# Mutating a minibinder against a PepSY-like protein

The target is a beta-lactamase-inhibitor-like, PepSY-like protein from Leeuwenhoekiella, or possibly one domain of it.

Target sequence: MKTIALILMTAVLSLSSQAQEIPKNVQTNFEVHYPDAQEVQWEVTSKAYQVSFVEDQAQHTHWYSADGYLLKTQKSADASVLPEPVQQKIASTYEAYRIAQVTQQVAEGYVTYQLALAHAEAPALAVQVSHDGRILEKLPLETALSSRQSF

Starting binder sequence: MREEILRLVEEIPENPQIASLLRELLRKRPSEDSKRKIERATKAAAKLAASPYAEEIVVALNAALHAKSRGDDEAAERKLEFAVDRIEELAQ

Computed backbone of the complex, before any changes:
Amino acid sequence: MKTIALILMTAVLSLSSQAQEIPKNVQTNFEVHYPDAQEVQWEVTSKAYQVSFVEDQAQHTHWYSADGYLLKTQKSADASVLPEPVQQKIASTYEAYRIAQVTQQVAEGYVTYQLALAHAEAPALAVQVSHDGRILEKLPLETALSSRQSF
Amino acid sequence: MREEILRLVEEIPENPQIASLLRELLRKRPSEDSKRKIERATKAAAKLAASPYAEEIVVALNAALHAKSRGDDEAAERKLEFAVDRIEELAQ
Repeated sequence: MKTIALILMTAVLSLSSQAQEIPKNVQTNFEVHYPDAQEVQWEVTSKAYQVSFVEDQAQHTHWYSADGYLLKTQKSADASVLPEPVQQKIASTYEAYRIAQVTQQVAEGYVTYQLALAHAEAPALAVQVSHDGRILEKLPLETALSSRQSF
Repeated sequence: MREEILRLVEEIPENPQIASLLRELLRKRPSEDSKRKIERATKAAAKLAASPYAEEIVVALNAALHAKSRGDDEAAERKLEFAVDRIEELAQ
């Protein structure tokens, strides 16, 4: 009886304590500002506390610092939100490609867009573009579609 | 007329998260130059209550506070200046 109780207590403590707990100040800051978030899932990464959630039919991801500051956001978006310079740059640079998916990212105050580009015959592409239409880098396609693979 | 009434009633209400972050930055005892920037940004931010770019400003102000909390005053000043410029640009 004592041995069984000790094992259960150890197992319960192990299960109730995630490998790296999410700091209370981070959780409170998130809950205060995003009280209507659905499907909330936390993850600890090497650099940040990450939360994924659904709000207004969009998939969101936030990254918080250890001291509770919101450092980065991503959300799924419709192509109609893209600034005109972005749309013009994509149309001129990637002829016959269509913007299939948009992820808006905000980091350090900069807005960038991760775009999945589809083509009827050529391979799909992924690019990161600044809000003023400058193509910053080519991405792995999985990066532009990251929220889809976690299903 | 209705547009004027709505504008008066709503009076570009202050975004509570942006306002809170700007007040927190003032509590960190900024330089006189930074203080003037924060006060300028506070006035401009009153025009941003319904802006679709509020999240961008929130993240920029968080980055400034994060740099300040780590003792990197130069990075904090750069990120604050970026946030202030963004606020003023969007408020025009």

The target's site centres on Y69, L70 and L71, together with T73, V106, A107 and V111. Around this largely nonpolar surface lie N29, H33 and Y34, the acidic D67, and the stretch from E108 to Y110. The binder meets it with helix 4, flanked by helices 2 and 5.

All structures and outcomes here are a model's predictions, plausible but never measured. Each mutant is made from and compared with the template, meaning the best design so far.

## Q17R + V59A + F82K

What happens when the binder gains two positive charges and a smaller side chain in helix 4?

Prediction: Computed binding goes down sharply, and the template stays. Binder Q17 rests against target H33, V59 against L70, V106 and A107, and F82 against G109, whereas the mutant cannot be placed reliably. Alanine may leave the nonpolar patch poorly covered, but any of the three mutations could contribute.

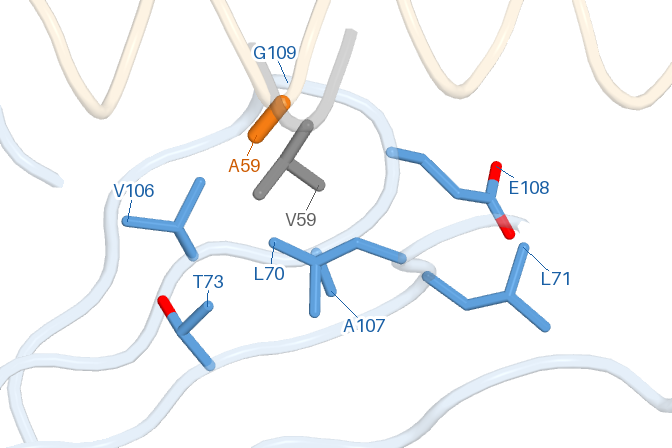
V59A, laid onto the template's pose, with the old side chain gray, the new one orange and target residues including L70, V106 and A107 blue. In every panel, a dashed line is a polar contact in that particular model; the text counts only contacts that most of the models share.

## Q17M + E24R

How does helix 2 respond to a methionine and a charge reversal?

Prediction: The mutant is predicted to bind far worse and is dropped. M17 keeps the contact with target H33, but R24 only grazes target Y69, to which E24 hydrogen-bonds. Binder S69 also loses its hydrogen bond to target D67, and K79 its salt bridge with target E108, suggesting a disturbance beyond helix 2.

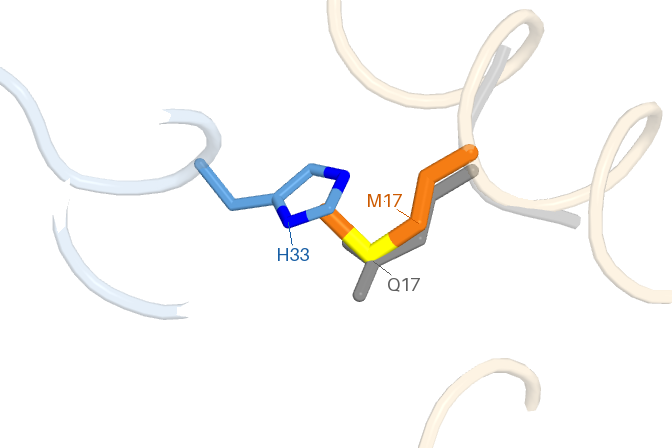
Q17M beside target H33.

## H66Y

What does a larger ring do in helix 4?

Prediction: Computed binding holds about level, so H66 stays. Both rings lie against target Y69 and L71, and tyrosine also reaches target S65. That gain may be offset by the loss of the hydrogen bonds from binder E24 to target Y69 and from binder S69 to target D67.

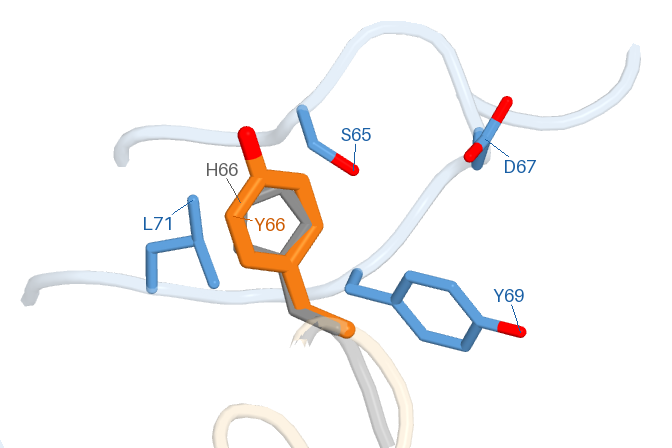
H66Y among target S65, D67, Y69 and L71.

## Q17R + N62D + L65M

What if an arginine in helix 2 accompanies an aspartate and a methionine in helix 4?

Prediction: The modelled interface deteriorates severely, and nothing is kept. In the template, Q17 touches target H33, N62 and L65 touch target Y69, and N62 also meets target L70 and hydrogen-bonds to its backbone. The mutant has no dependable binding position. Burying aspartate's charge could be costly, though its effect is not isolated.

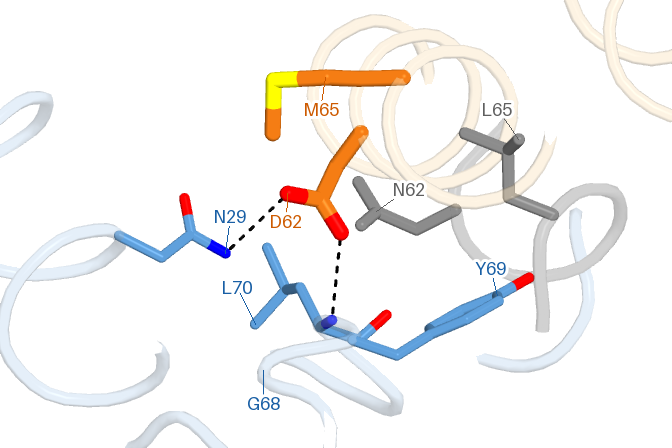
N62D + L65M near target N29, G68, Y69 and L70.

## E55A

What comes of trimming this glutamate to alanine?

Prediction: E55A is predicted to bind more weakly, so glutamate stays. E55 lies against target T73 and hydrogen-bonds to it, while alanine merely brushes target V106. Binder V59 also loses contact with target A107. The longer, polar side chain probably helps seat this end of helix 4.

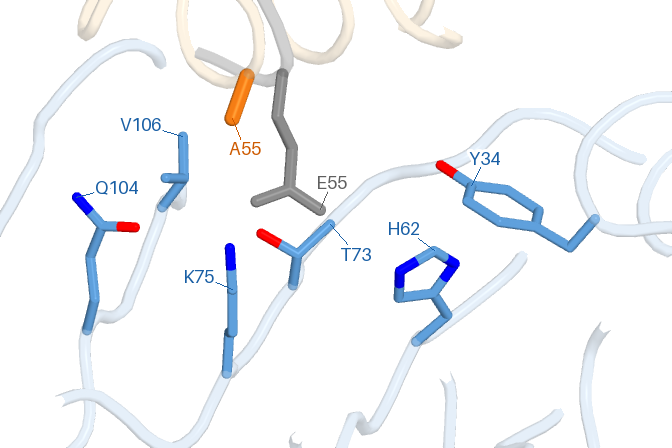
E55A with nearby target residues, including T73, K75 and V106.

## Q17N

Does shortening this amide side chain matter?

Prediction: Computed binding goes up, and Q17N enters the template. Asparagine, one carbon shorter than glutamine, sits against the same target residue, H33. The contacts do not explain the gain.

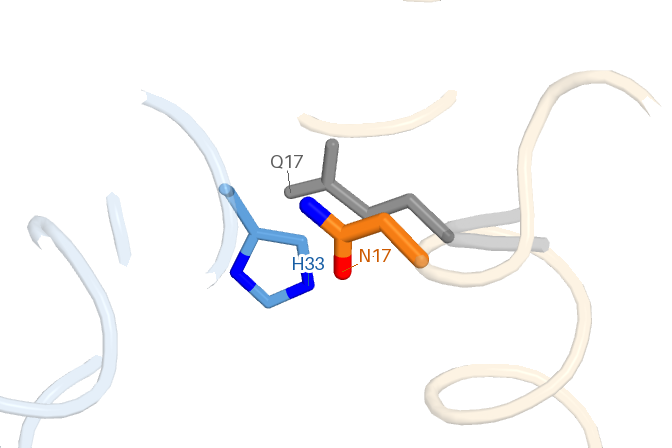
Q17N next to target H33.

## F82R

How does arginine compare with phenylalanine in helix 5?

Prediction: Computed binding is essentially unchanged, and the template keeps F82. Its ring now touches target G109 and Y110. Arginine preserves the Y110 contact and hydrogen-bonds to both Y110 and the G109 backbone. These bonds may only repay the cost of drawing a charged group out of water.

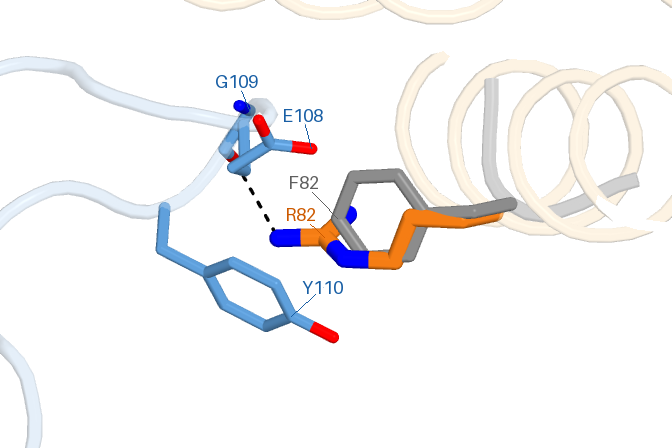
F82R facing target E108, G109 and Y110.

## S69K + K79Y

What follows when helix 4 gains a lysine and helix 5 trades one for tyrosine?

Prediction: This pair is predicted to bind much more weakly and is discarded. The template's S69 hydrogen-bonds to target D67, and its K79 forms a salt bridge with target E108. With both replaced, the model finds no convincing arrangement. Tyrosine cannot supply the charge, and lysine may be too long for serine's place, even beside an acid.

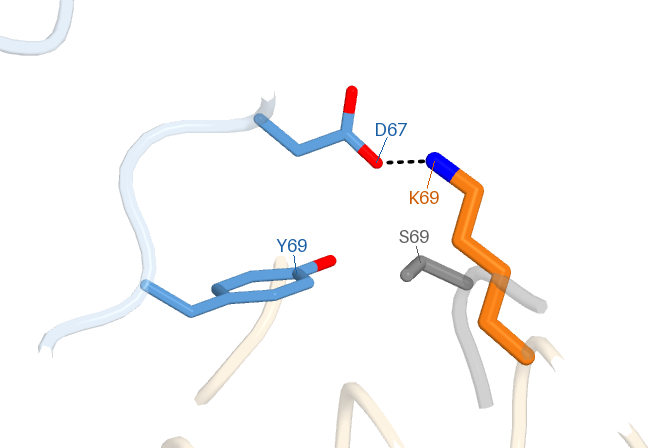
S69K beside target D67 and Y69.

## S69E

What is the effect of a glutamate at binder position 69?

Prediction: The modelled interface deteriorates, so serine remains. Glutamate touches target D67 and Y69, but replaces serine's hydrogen bond to D67 with two negative charges close together. Repulsion is the likely cause.

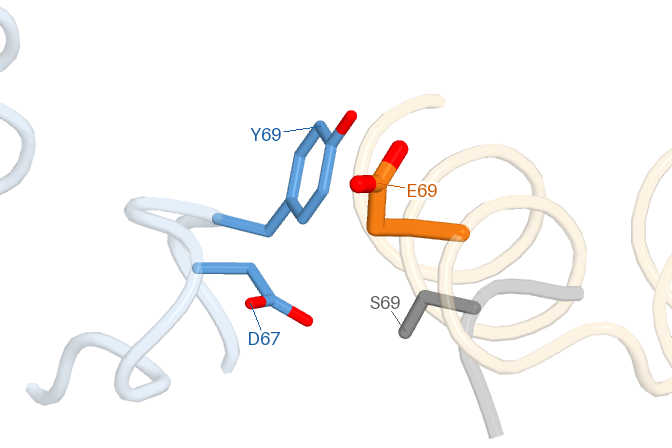
S69E alongside target D67 and Y69.

## N17R + N62S + F82R

How do two flanking arginines and a central serine fare together?

Prediction: The mutant is predicted to bind more tightly and becomes the template. R17 keeps the contact with target H33 and adds hydrogen bonds to H33 and Y34. Binder S62 still touches target Y69 and L70, without asparagine's bond to the L70 backbone. R82 gives up target G109 but lies against Y110 and hydrogen-bonds to it.

Binder E24, E56 and V58 also gain packing against target Y69, V106 and L70, respectively. Perhaps the smaller serine lets the binder settle closer, but no single mutation can take the credit.

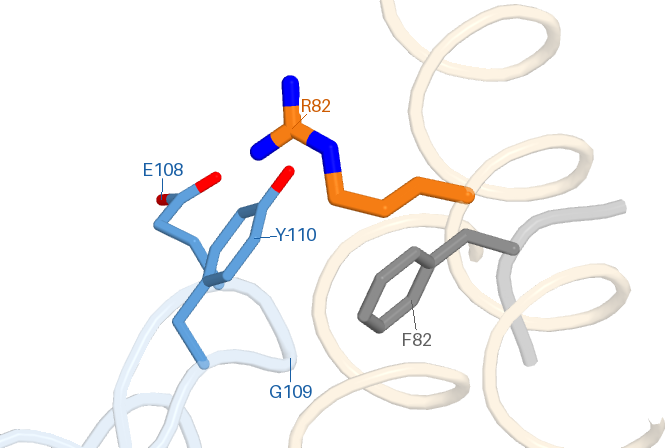
F82R with target E108, G109 and Y110.

## E56R + L65F

What do a charge reversal and an added ring do to helix 4?

Prediction: Computed binding goes down steeply, and neither mutation is kept. R56 still touches target V106 and V111, and F65 still touches target Y69. Binder E24 loses its packing against that tyrosine. Meanwhile binder S62 gains a hydrogen bond to the target's L70 backbone, A63 reaches target E108, and R82 forms a salt bridge with it. These contacts do not account for so large a loss.

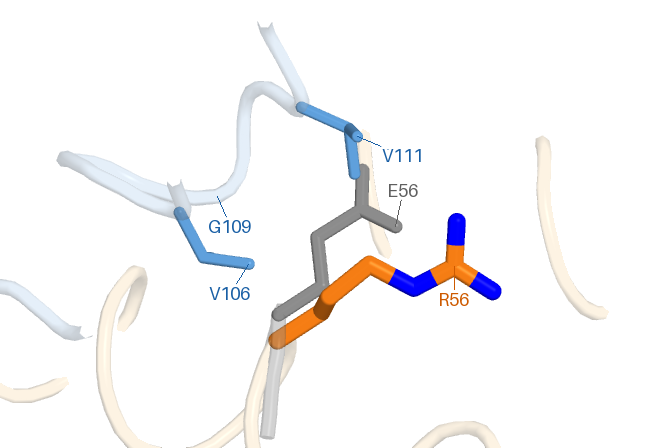
E56R near target V106, G109 and V111.

## R17M + E24A + S62T

What if helix 2 sheds two charges while the central serine becomes threonine?

Prediction: The modelled interface deteriorates greatly, leaving the template as it is. Methionine and alanine cannot reproduce R17's hydrogen bonds to target H33 and Y34, or E24's to target Y69. Threonine adds a methyl group where serine meets target Y69 and L70. The mutant's placement is too uncertain to tell these effects apart.

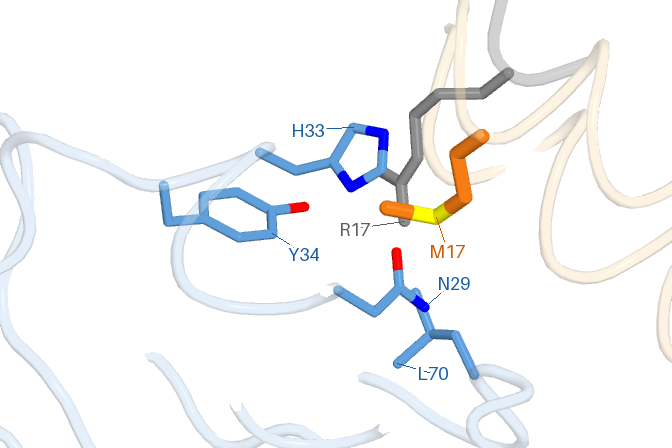
R17M among target N29, H33, Y34 and L70.

## S62V

How does valine alone behave at binder position 62?

Prediction: S62V is predicted to bind far worse, so serine stays. Serine nestles against target Y69 and L70, but with valine the binder has no reliable placement. Since the larger asparagine is accommodated earlier, the likely trouble is valine's branching near the backbone or its lack of a polar group, more than size alone.

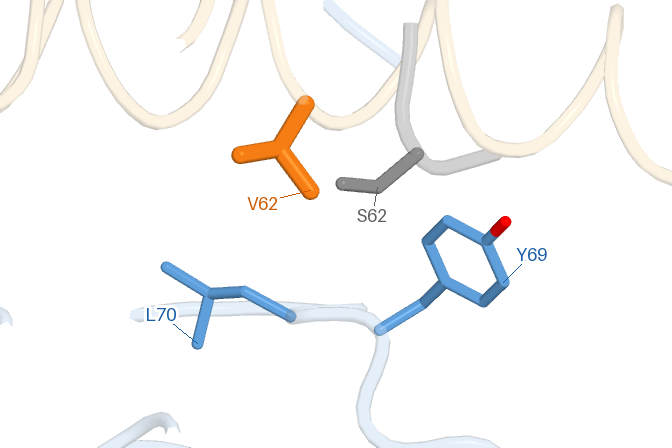
S62V beside target Y69 and L70.

## R17Y + R29M

What happens when two binder arginines become tyrosine and methionine?

Prediction: The modelled interface improves, and both mutations join the template. Y17 exchanges arginine's hydrogen bonds to target H33 and Y34 for one to target N29, and lies against both aromatic residues. Binder E56 loses contact with target V106. Binder position 29, in a loop, makes no lasting target contact before or after. Ring packing by Y17 is a plausible explanation, although R29M could contribute indirectly.

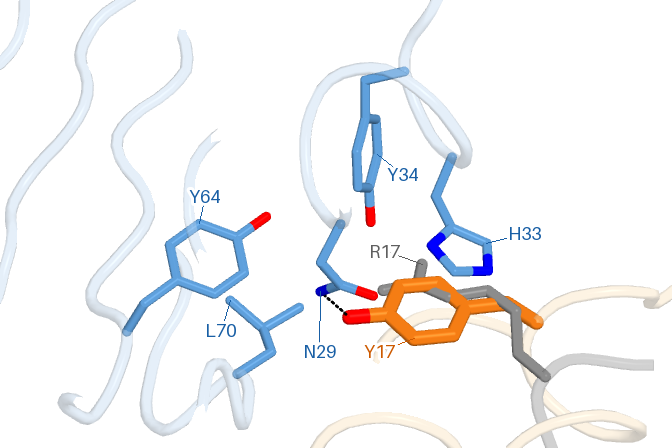
R17Y with target residues including N29, H33 and Y34.

## E24L + V59Y + S62L

What do two leucines and a tyrosine do on the binding face?

Prediction: Computed binding goes down heavily, and the mutant is set aside. The binder adopts a different pose, in which L24 has no consistent partner to replace target Y69. Y59 leaves valine's patch of target L70, V106 and A107 for target Y34, H62 and T73, hydrogen-bonding to target H60 and H62. Binder L62 meets target Q104 and V111 instead of Y69 and L70. The added bulk may not fit the original arrangement.

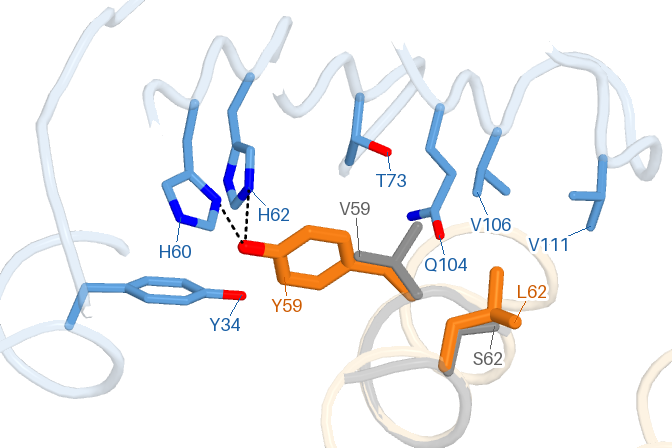
V59Y + S62L, with the old binder laid onto the new pose, near target Y34, H60, H62, T73, Q104 and V111.

## E24Q

Does swapping this acid for its amide make a difference?

Prediction: The mutant is predicted to bind about equally well, and E24 is retained. Glutamate touches and hydrogen-bonds to target Y69, while glutamine only skims it. That bond therefore seems dispensable in this template.

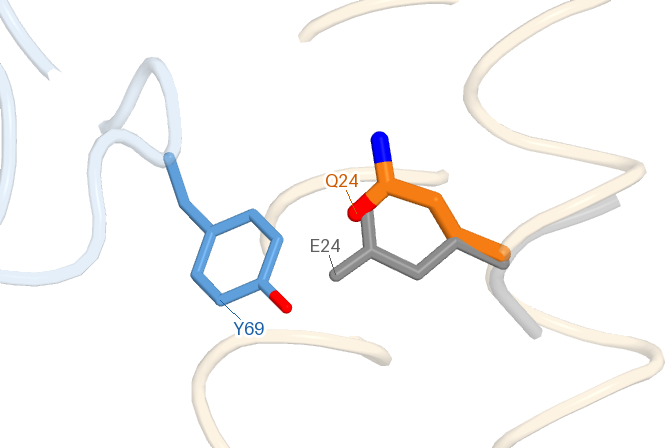
E24Q next to target Y69.

## Which design comes out best?

The best design carries Q17Y + R29M + N62S + F82R. It is predicted to bind far better than the starting binder, and its interface is modelled with confidence.

Final sequence: MREEILRLVEEIPENPYIASLLRELLRKMPSEDSKRKIERATKAAAKLAASPYAEEIVVALSAALHAKSRGDDEAAERKLERAVDRIEELAQ

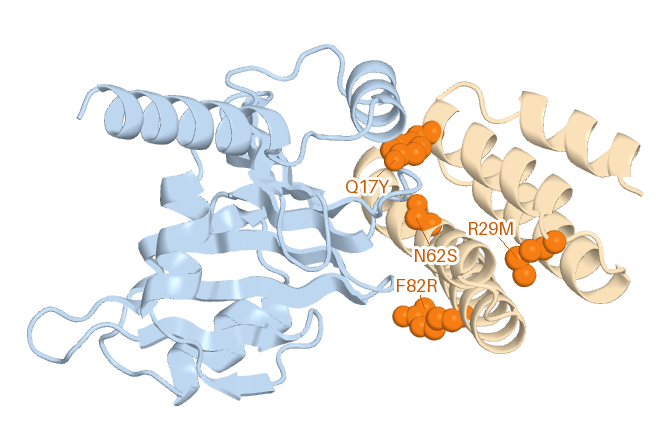
The whole final complex, with the target pale blue, the binder pale orange and the side chains of Q17Y + R29M + N62S + F82R as orange spheres.

## What does this target want from a binder?

The predictions favor a closely fitting helix 4. Binder V58 and V59 supply compact nonpolar contact with target L70, and V59 also covers V106 and A107. Binder L65 and H66 lie against target Y69, and E56 against V111. Position 62 appears to need a small, neutral polar side chain such as serine or asparagine.

Around this core, the model favors glutamate at 55 beside target T73 and serine at 69 beside target D67, and the best design keeps K79 paired with target E108. At 17, asparagine beats glutamine, and tyrosine, introduced together with R29M, does best, meeting target N29, H33 and Y34. Other positions look more forgiving: glutamate or glutamine at 24, histidine or tyrosine at 66, and phenylalanine or arginine at 82.

The predictions argue against valine at binder position 62, alanine at 55 and an acid facing target D67. Resizing V59, replacing K79 and introducing E56R or L65F are also suspect, though that evidence comes only from combined mutations. Extra hydrogen bonds alone do not ensure better computed binding.